A site that mixes acidic side chains, exposed backbone groups and small hydrophobic patches asks a binder to match charge, hydrogen bonding and shape at once. The target here, a GyrI-like domain-containing protein, presented such a surface across several strands and their neighboring loops and helical residues. Its partner was an 82-residue minibinder. All structures and outcomes below came from computed predictions of the interface, not from measurement.

Target sequence: MSVYTQGIIVDNIHFDIPLVSLKRSADFLDKFAERTEDGDLKRELIGVYYNFTLTVGDSAAFGDSDYNEFWNKMTEPVEFHDFVLPAGTGTYSFRGYISSVSDEYKKILDGEAEFSAFTCKMTAKQPARSPT

Starting binder sequence: SNSLYASPEGARMLVAAAKEAERRERARLHKGAEQLLEATAKNPDSEKLWEIAERAFERMKGDPELQEVYERLLAAYEKSQQ

The predicted pose of the binder on its target:
Amino acid sequence: MSVYTQGIIVDNIHFDIPLVSLKRSADFLDKFAERTEDGDLKRELIGVYYNFTLTVGDSAAFGDSDYNEFWNKMTEPVEFHDFVLPAGTGTYSFRGYISSVSDEYKKILDGEAEFSAFTCKMTAKQPARSPT
Amino acid sequence: SNSLYASPEGARMLVAAAKEAERRERARLHKGAEQLLEATAKNPDSEKLWEIAERAFERMKGDPELQEVYERLLAAYEKSQQ
């Protein structure tokens, strides 16, 4: 039932990755937030940004070419990507950039390498929600 | 080492691997466009989604192996502008 929701789309390229988790965070960006002398708070909100942390399965869940192709895309030296992520029964789409990509090798003996985790953080270019 | 390049068998293996990689890339593009079509159908009023679709047009434009899915996405876009 949920098998076809295991991919993500980056720049209209579908990656059928072994998704372990997709975590959403909301960051509130203020133009200012100040206290007056009588203790009242004055605040002007610019917007609420949705950022995501993607965790994918280990090397056993990937073919070697699929992992390398995905790593190469996630580390592409461009300013922005277009993301379409799974969201319940639908999708969530946004333009943003990759703020970090990391993997961890758990075994590098005998000339073979296995990674135990692959994580990337996606940071939104524009707010998901704006005041008014 | 470049010993793989020094033999006809090695050269044929490199060409075959490159052709397979190209086919896999095309399949991912095709599937990405299909899912983009589905997303636009579920969220036809999303400005951000249609901006993403517009950039997908430019990436797919003129590729004969992606022509069918490109035309379907273009038709969906034109319908969304009505």

In the starting model, binder helix 1 ran past target I9 and N12 through F15, reaching the acidic residues D66 and E69. Helix 2 lay against target D11, N12, D82 and S93 through R95. Each variant made one substitution in the binder and was compared with the best design so far. A substitution was carried forward only if it ranked higher.

## Variant 1: L36F

L36F, in helix 1, greatly reduced predicted binding. The leucine had only grazed target I9 and V84, and with phenylalanine the binder could not be placed reliably. The rigid aromatic ring may have been too large for this hydrophobic patch.

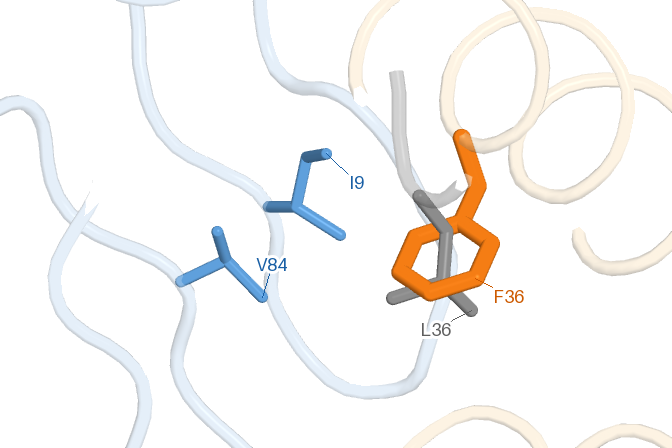
L36F beside target I9 and V84, with the old side chain in gray, the new one in orange and target residues in blue. Throughout, dashed lines are the polar contacts of just the one model drawn; the discussion ignores those that don't recur across predictions.

## Variant 2: A33Y

The helix 1 substitution A33Y ranked far lower than the starting design. Alanine had made slight contact with target N12, whereas the tyrosine variant gave no dependable model of the complex. A space suited to a methyl group probably could not accept a phenol ring.

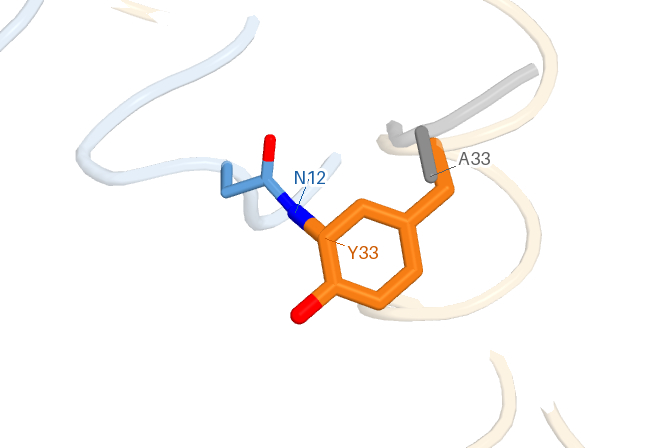
A33Y shown with target N12.

## Variant 3: G32Y

G32Y was predicted to diminish binding sharply. This helix 1 glycine had sat at the edge of contact with target I9, N12 and H14, and tyrosine left the binding mode uncertain. Having no side chain plausibly let the helix approach the target closely.

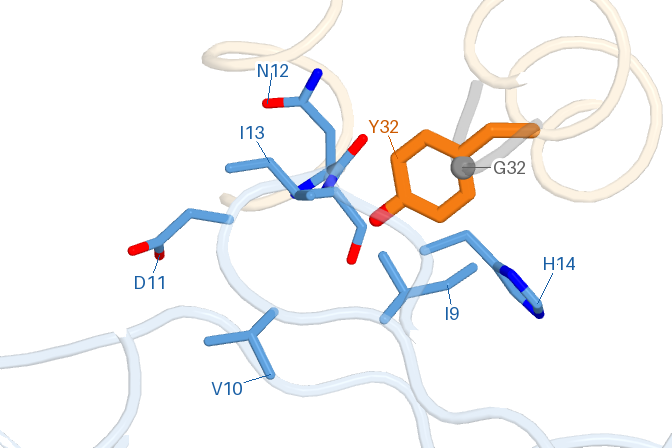
G32Y laid onto the earlier design's pose, with target I9 through H14.

## Variant 4: R59N

With R59N, in helix 2, predicted binding was much reduced. Arginine had formed salt bridges with target D11 and D82 and a hydrogen bond with N12, despite the nearby positive charge of target R95. No reliable complex emerged with asparagine, which is neutral and probably too short to span this network.

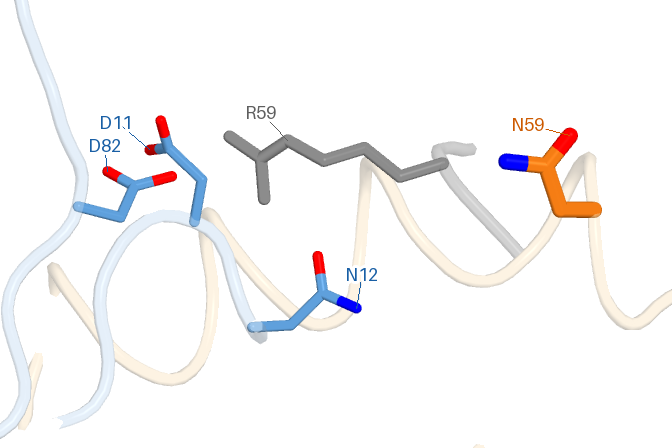
R59N superimposed on the earlier design's pose, with target D11, N12 and D82.

## Variant 5: R28D

R28D was expected to reduce affinity substantially. From helix 1, the arginine had rested against target I13, H14 and F15, shared a backbone hydrogen bond with H14 and formed salt bridges with D66 and E69. The variant had no well-defined placement, consistent with aspartate both losing that packing and repelling the two carboxylates.

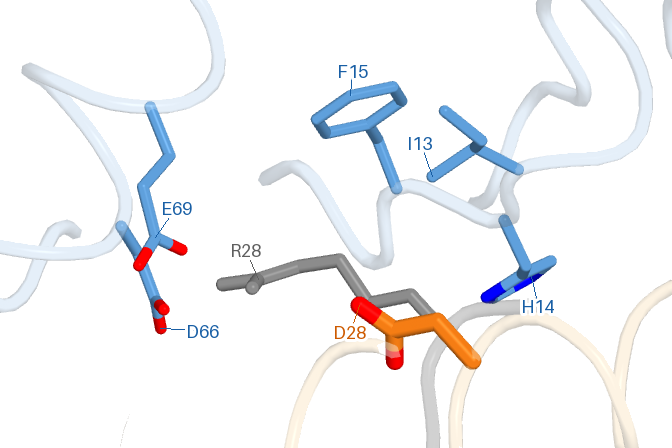
R28D laid onto the earlier design's pose, with target I13, H14, F15, D66 and E69.

## Variant 6: K42L

K42L, at the end of helix 1, ranked far lower. Lysine had donated a hydrogen bond to the backbone of target T89, and the leucine variant could not be positioned with confidence. A purely hydrophobic side chain may have been poorly suited to the polar backbone of this target loop.

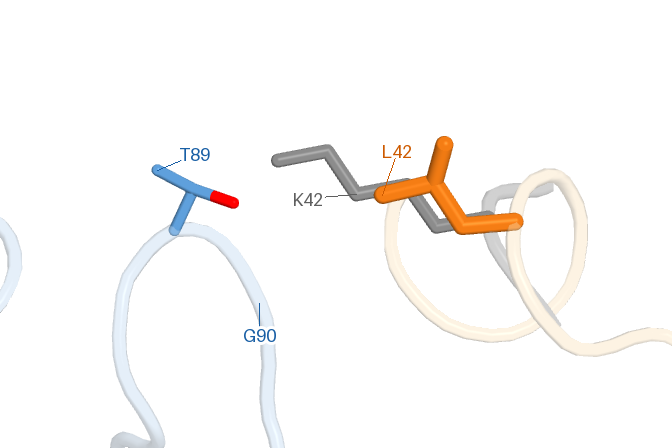
K42L overlaid on the earlier design's pose, near target T89 and G90.

## Variant 7: R28E

R28E strongly reduced predicted binding. No trustworthy complex remained in place of the arginine's contacts with target I13 through F15, D66 and E69. Glutamate's extra methylene offered no rescue relative to aspartate, suggesting that negative charge was unwelcome opposite the acidic pair.

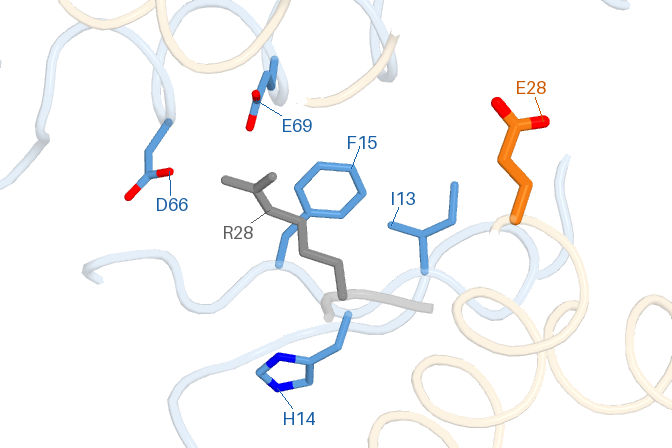
R28E laid onto the earlier design's pose, with target I13 through F15, D66 and E69.

## Variant 8: N43Q

N43Q, in the loop between helices 1 and 2, improved predicted binding and was carried forward. Asparagine had scarcely reached target T91, whereas glutamine hydrogen-bonded to both its backbone and its side chain. One more methylene apparently brought the same amide group into range. Elsewhere, binder I52 gained packing against target V84.

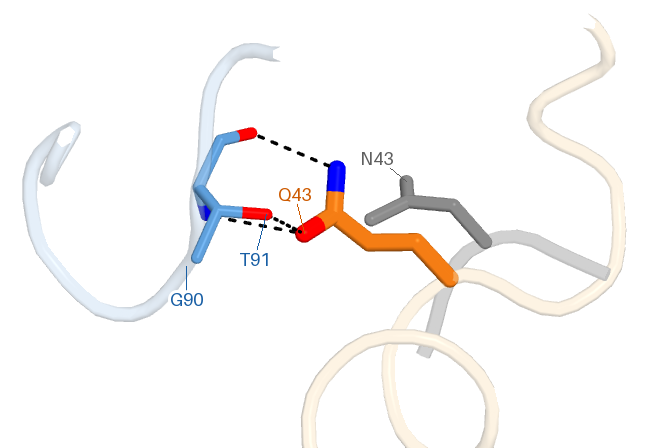
N43Q beside target G90 and T91.

## Variant 9: R59Q

R59Q ranked far lower than the best design so far, which now contained Q43. Arginine had lain against target D11 and N12 while pairing with D11 and D82, and glutamine yielded no credible binding mode. Since neither neutral amide could replace it, the positive charge was probably important.

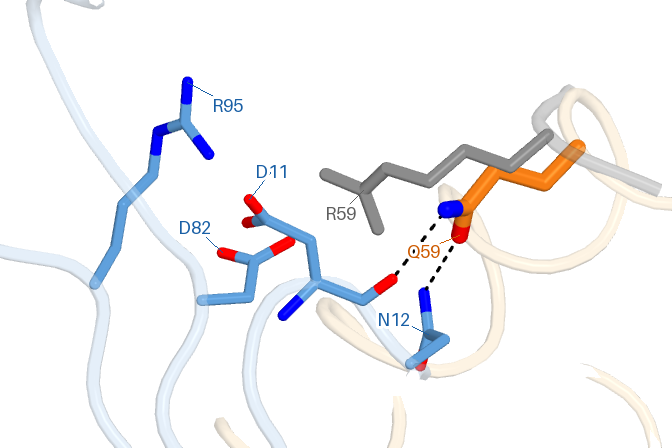
R59Q with target D11, N12, D82 and R95.

## Variant 10: R59E

The charge reversal R59E was predicted to diminish binding severely, and the complex could no longer be modelled reliably. Glutamate might in principle have attracted target R95, but it replaced the partner of target D11 and D82 with a third carboxylate. Those two acids appeared to set the charge preference here.

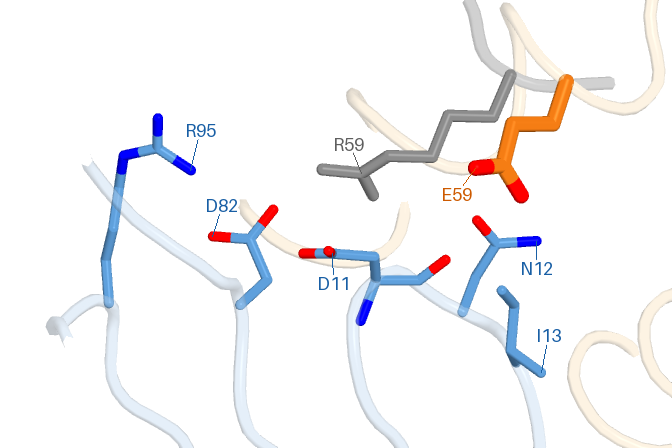
R59E superimposed on the earlier design's pose, with target D11, N12, I13, D82 and R95.

## Variant 11: L36I

L36I was expected to enhance affinity and was retained alongside N43Q. Leucine had brushed target I9, N12 and V84, while isoleucine packed against I9 and N12, although binder L29 lost its packing with N12. Given the phenylalanine result, the patch seemed to favor branching nearer the backbone over added volume.

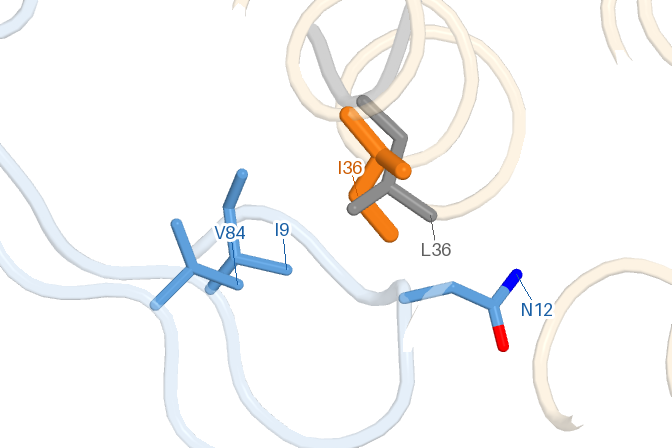
L36I beside target I9, N12 and V84.

## Variant 12: Q43E

Q43E reduced predicted binding. Glutamine had packed against target T91 and made two hydrogen bonds to it, but glutamate kept only a marginal contact. The two side chains have similar reach, so the likely cause was loss of the amide's hydrogen-bond donor, the added charge, or both.

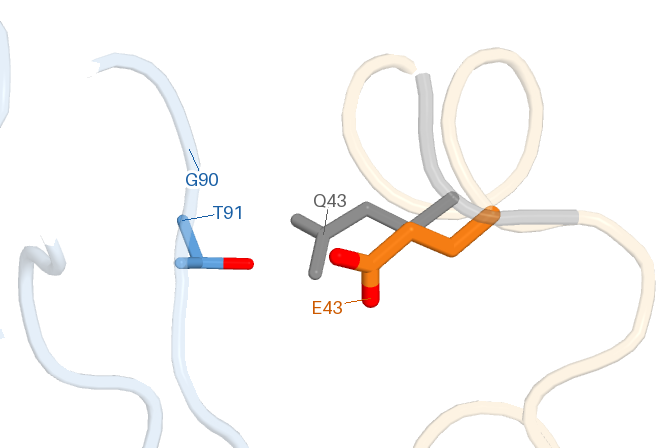
Q43E shown with target G90 and T91.

## Variant 13: K42H

K42H left predicted binding essentially unchanged, and lysine was kept. By this stage the lysine no longer hydrogen-bonded to target T89 and merely skimmed it, much as histidine skimmed T89 and G90. Together with K42L, which was tested in an earlier background, this suggested that polarity mattered more than one particular bond.

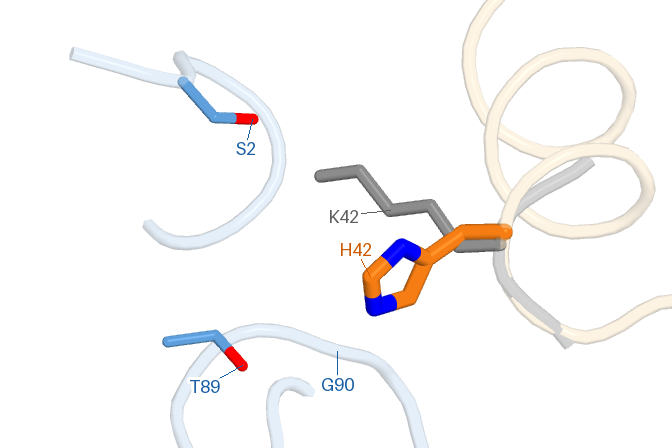
K42H with target S2, T89 and G90.

## Variant 14: L29I

L29I, in helix 1, ranked higher and became part of the best design so far. Leucine had packed against target I13, whereas isoleucine made only light contact with N12 and I13. These contacts did not explain the gain.

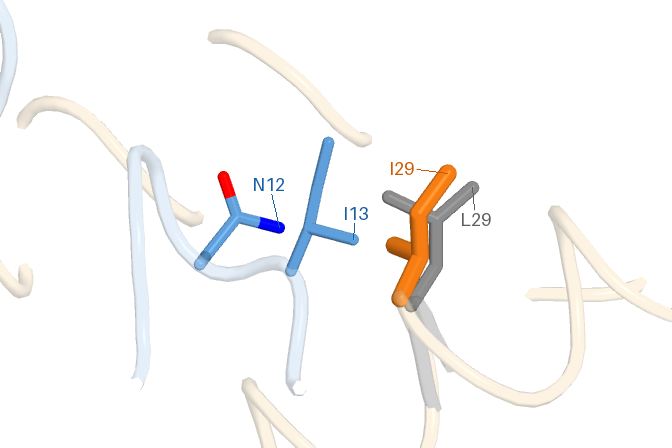
L29I beside target N12 and I13.

## Variant 15: F57L

F57L, in helix 2, was predicted to boost binding and was also kept. Neither residue contacted the target consistently, and binder R28 lost its packing against target F15. An effect on the binder's own helix packing was possible, but the interface offered no direct explanation.

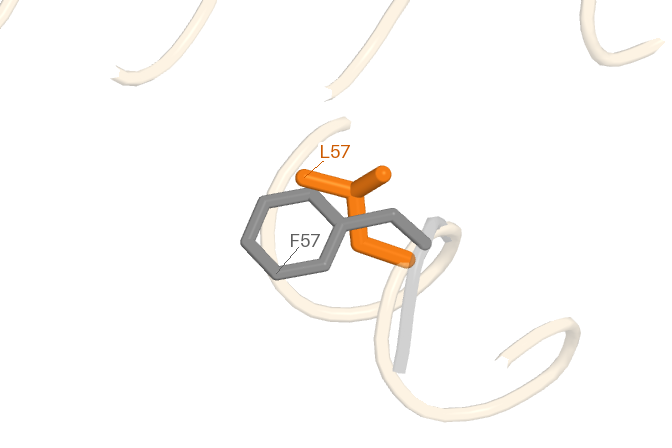
F57L, with no target residue close enough to be drawn.

## Variant 16: I52K

I52K greatly reduced predicted binding. From helix 2, isoleucine had nestled against target D82, V84, S93 and F94, and the lysine variant found no dependable position on the target. Although D82 offered a possible salt bridge, burying a charge beside V84 and F94 probably cost more than it returned.

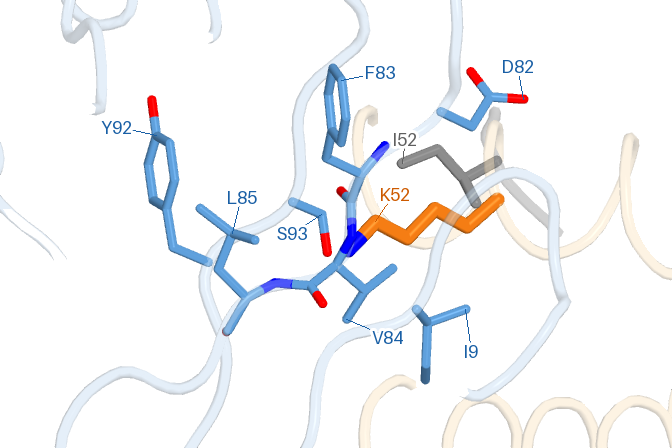
I52K laid onto the earlier design's pose, with target I9, D82 through L85, Y92 and S93.

## Variant 17: R24T

R24T, in helix 1, ranked far lower. Arginine had formed a salt bridge with target E69 in the starting design but by now only grazed S65. Threonine made no consistent contact, and the binder shifted on the target. So small a lost contact did not account for the drop, though longer-range attraction to target D66 and E69 may have helped orient the helix.

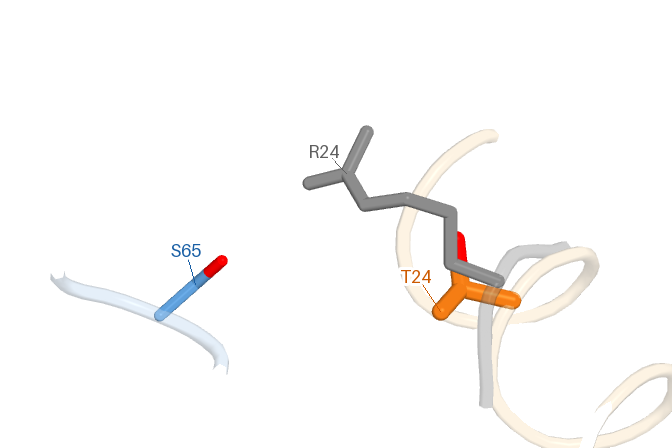
R24T shown with target S65.

## Variant 18: E25S

With E25S, predicted binding was about the same, and the substitution was not kept. This helix 1 glutamate had no persistent target contact, and serine came only just within reach of target E69. The position appeared to be peripheral.

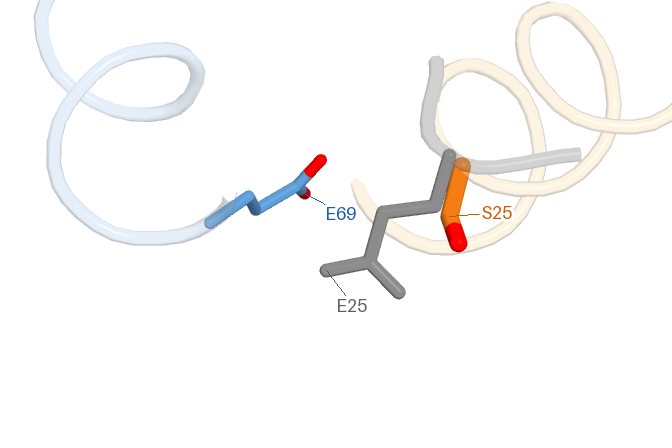
E25S beside target E69.

## The final design and the target's preferences

The best design overall combined N43Q, L36I, L29I and F57L. It ranked far higher than the start, and its interface was predicted with confidence.

Final binder sequence: SNSLYASPEGARMLVAAAKEAERRERARIHKGAEQILEATAKQPDSEKLWEIAERALERMKGDPELQEVYERLLAAYEKSQQ

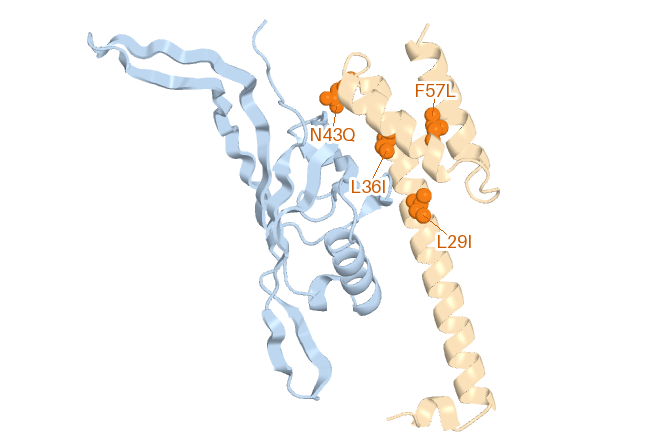
The final complex, with the target in pale blue, the binder in pale orange and side chains that differ from the start as orange spheres.

The predictions favored a binder with an arginine facing each of two acidic regions. In the final model, binder R28 paired with target D66 and held the backbone of H14, while binder R59 bridged target D11 and D82. Branched hydrophobic side chains supplied packing, with binder I36 on target I9 and N12, and binder I52 on the patch around target V84 and F94. At binder position 43, the preference was for a neutral amide long enough to hydrogen-bond to target T91. Binder K31, K48, L49, R55 and A56 also made contacts but were never varied.

For less evident reasons, the predictions also favored isoleucine at binder position 29, leucine at 57, arginine at 24 and a polar residue at 42. They argued against aromatic bulk at 32, 33 and 36, acidic residues at 28, 43 and 59, neutral amides at 59, and lysine at 52.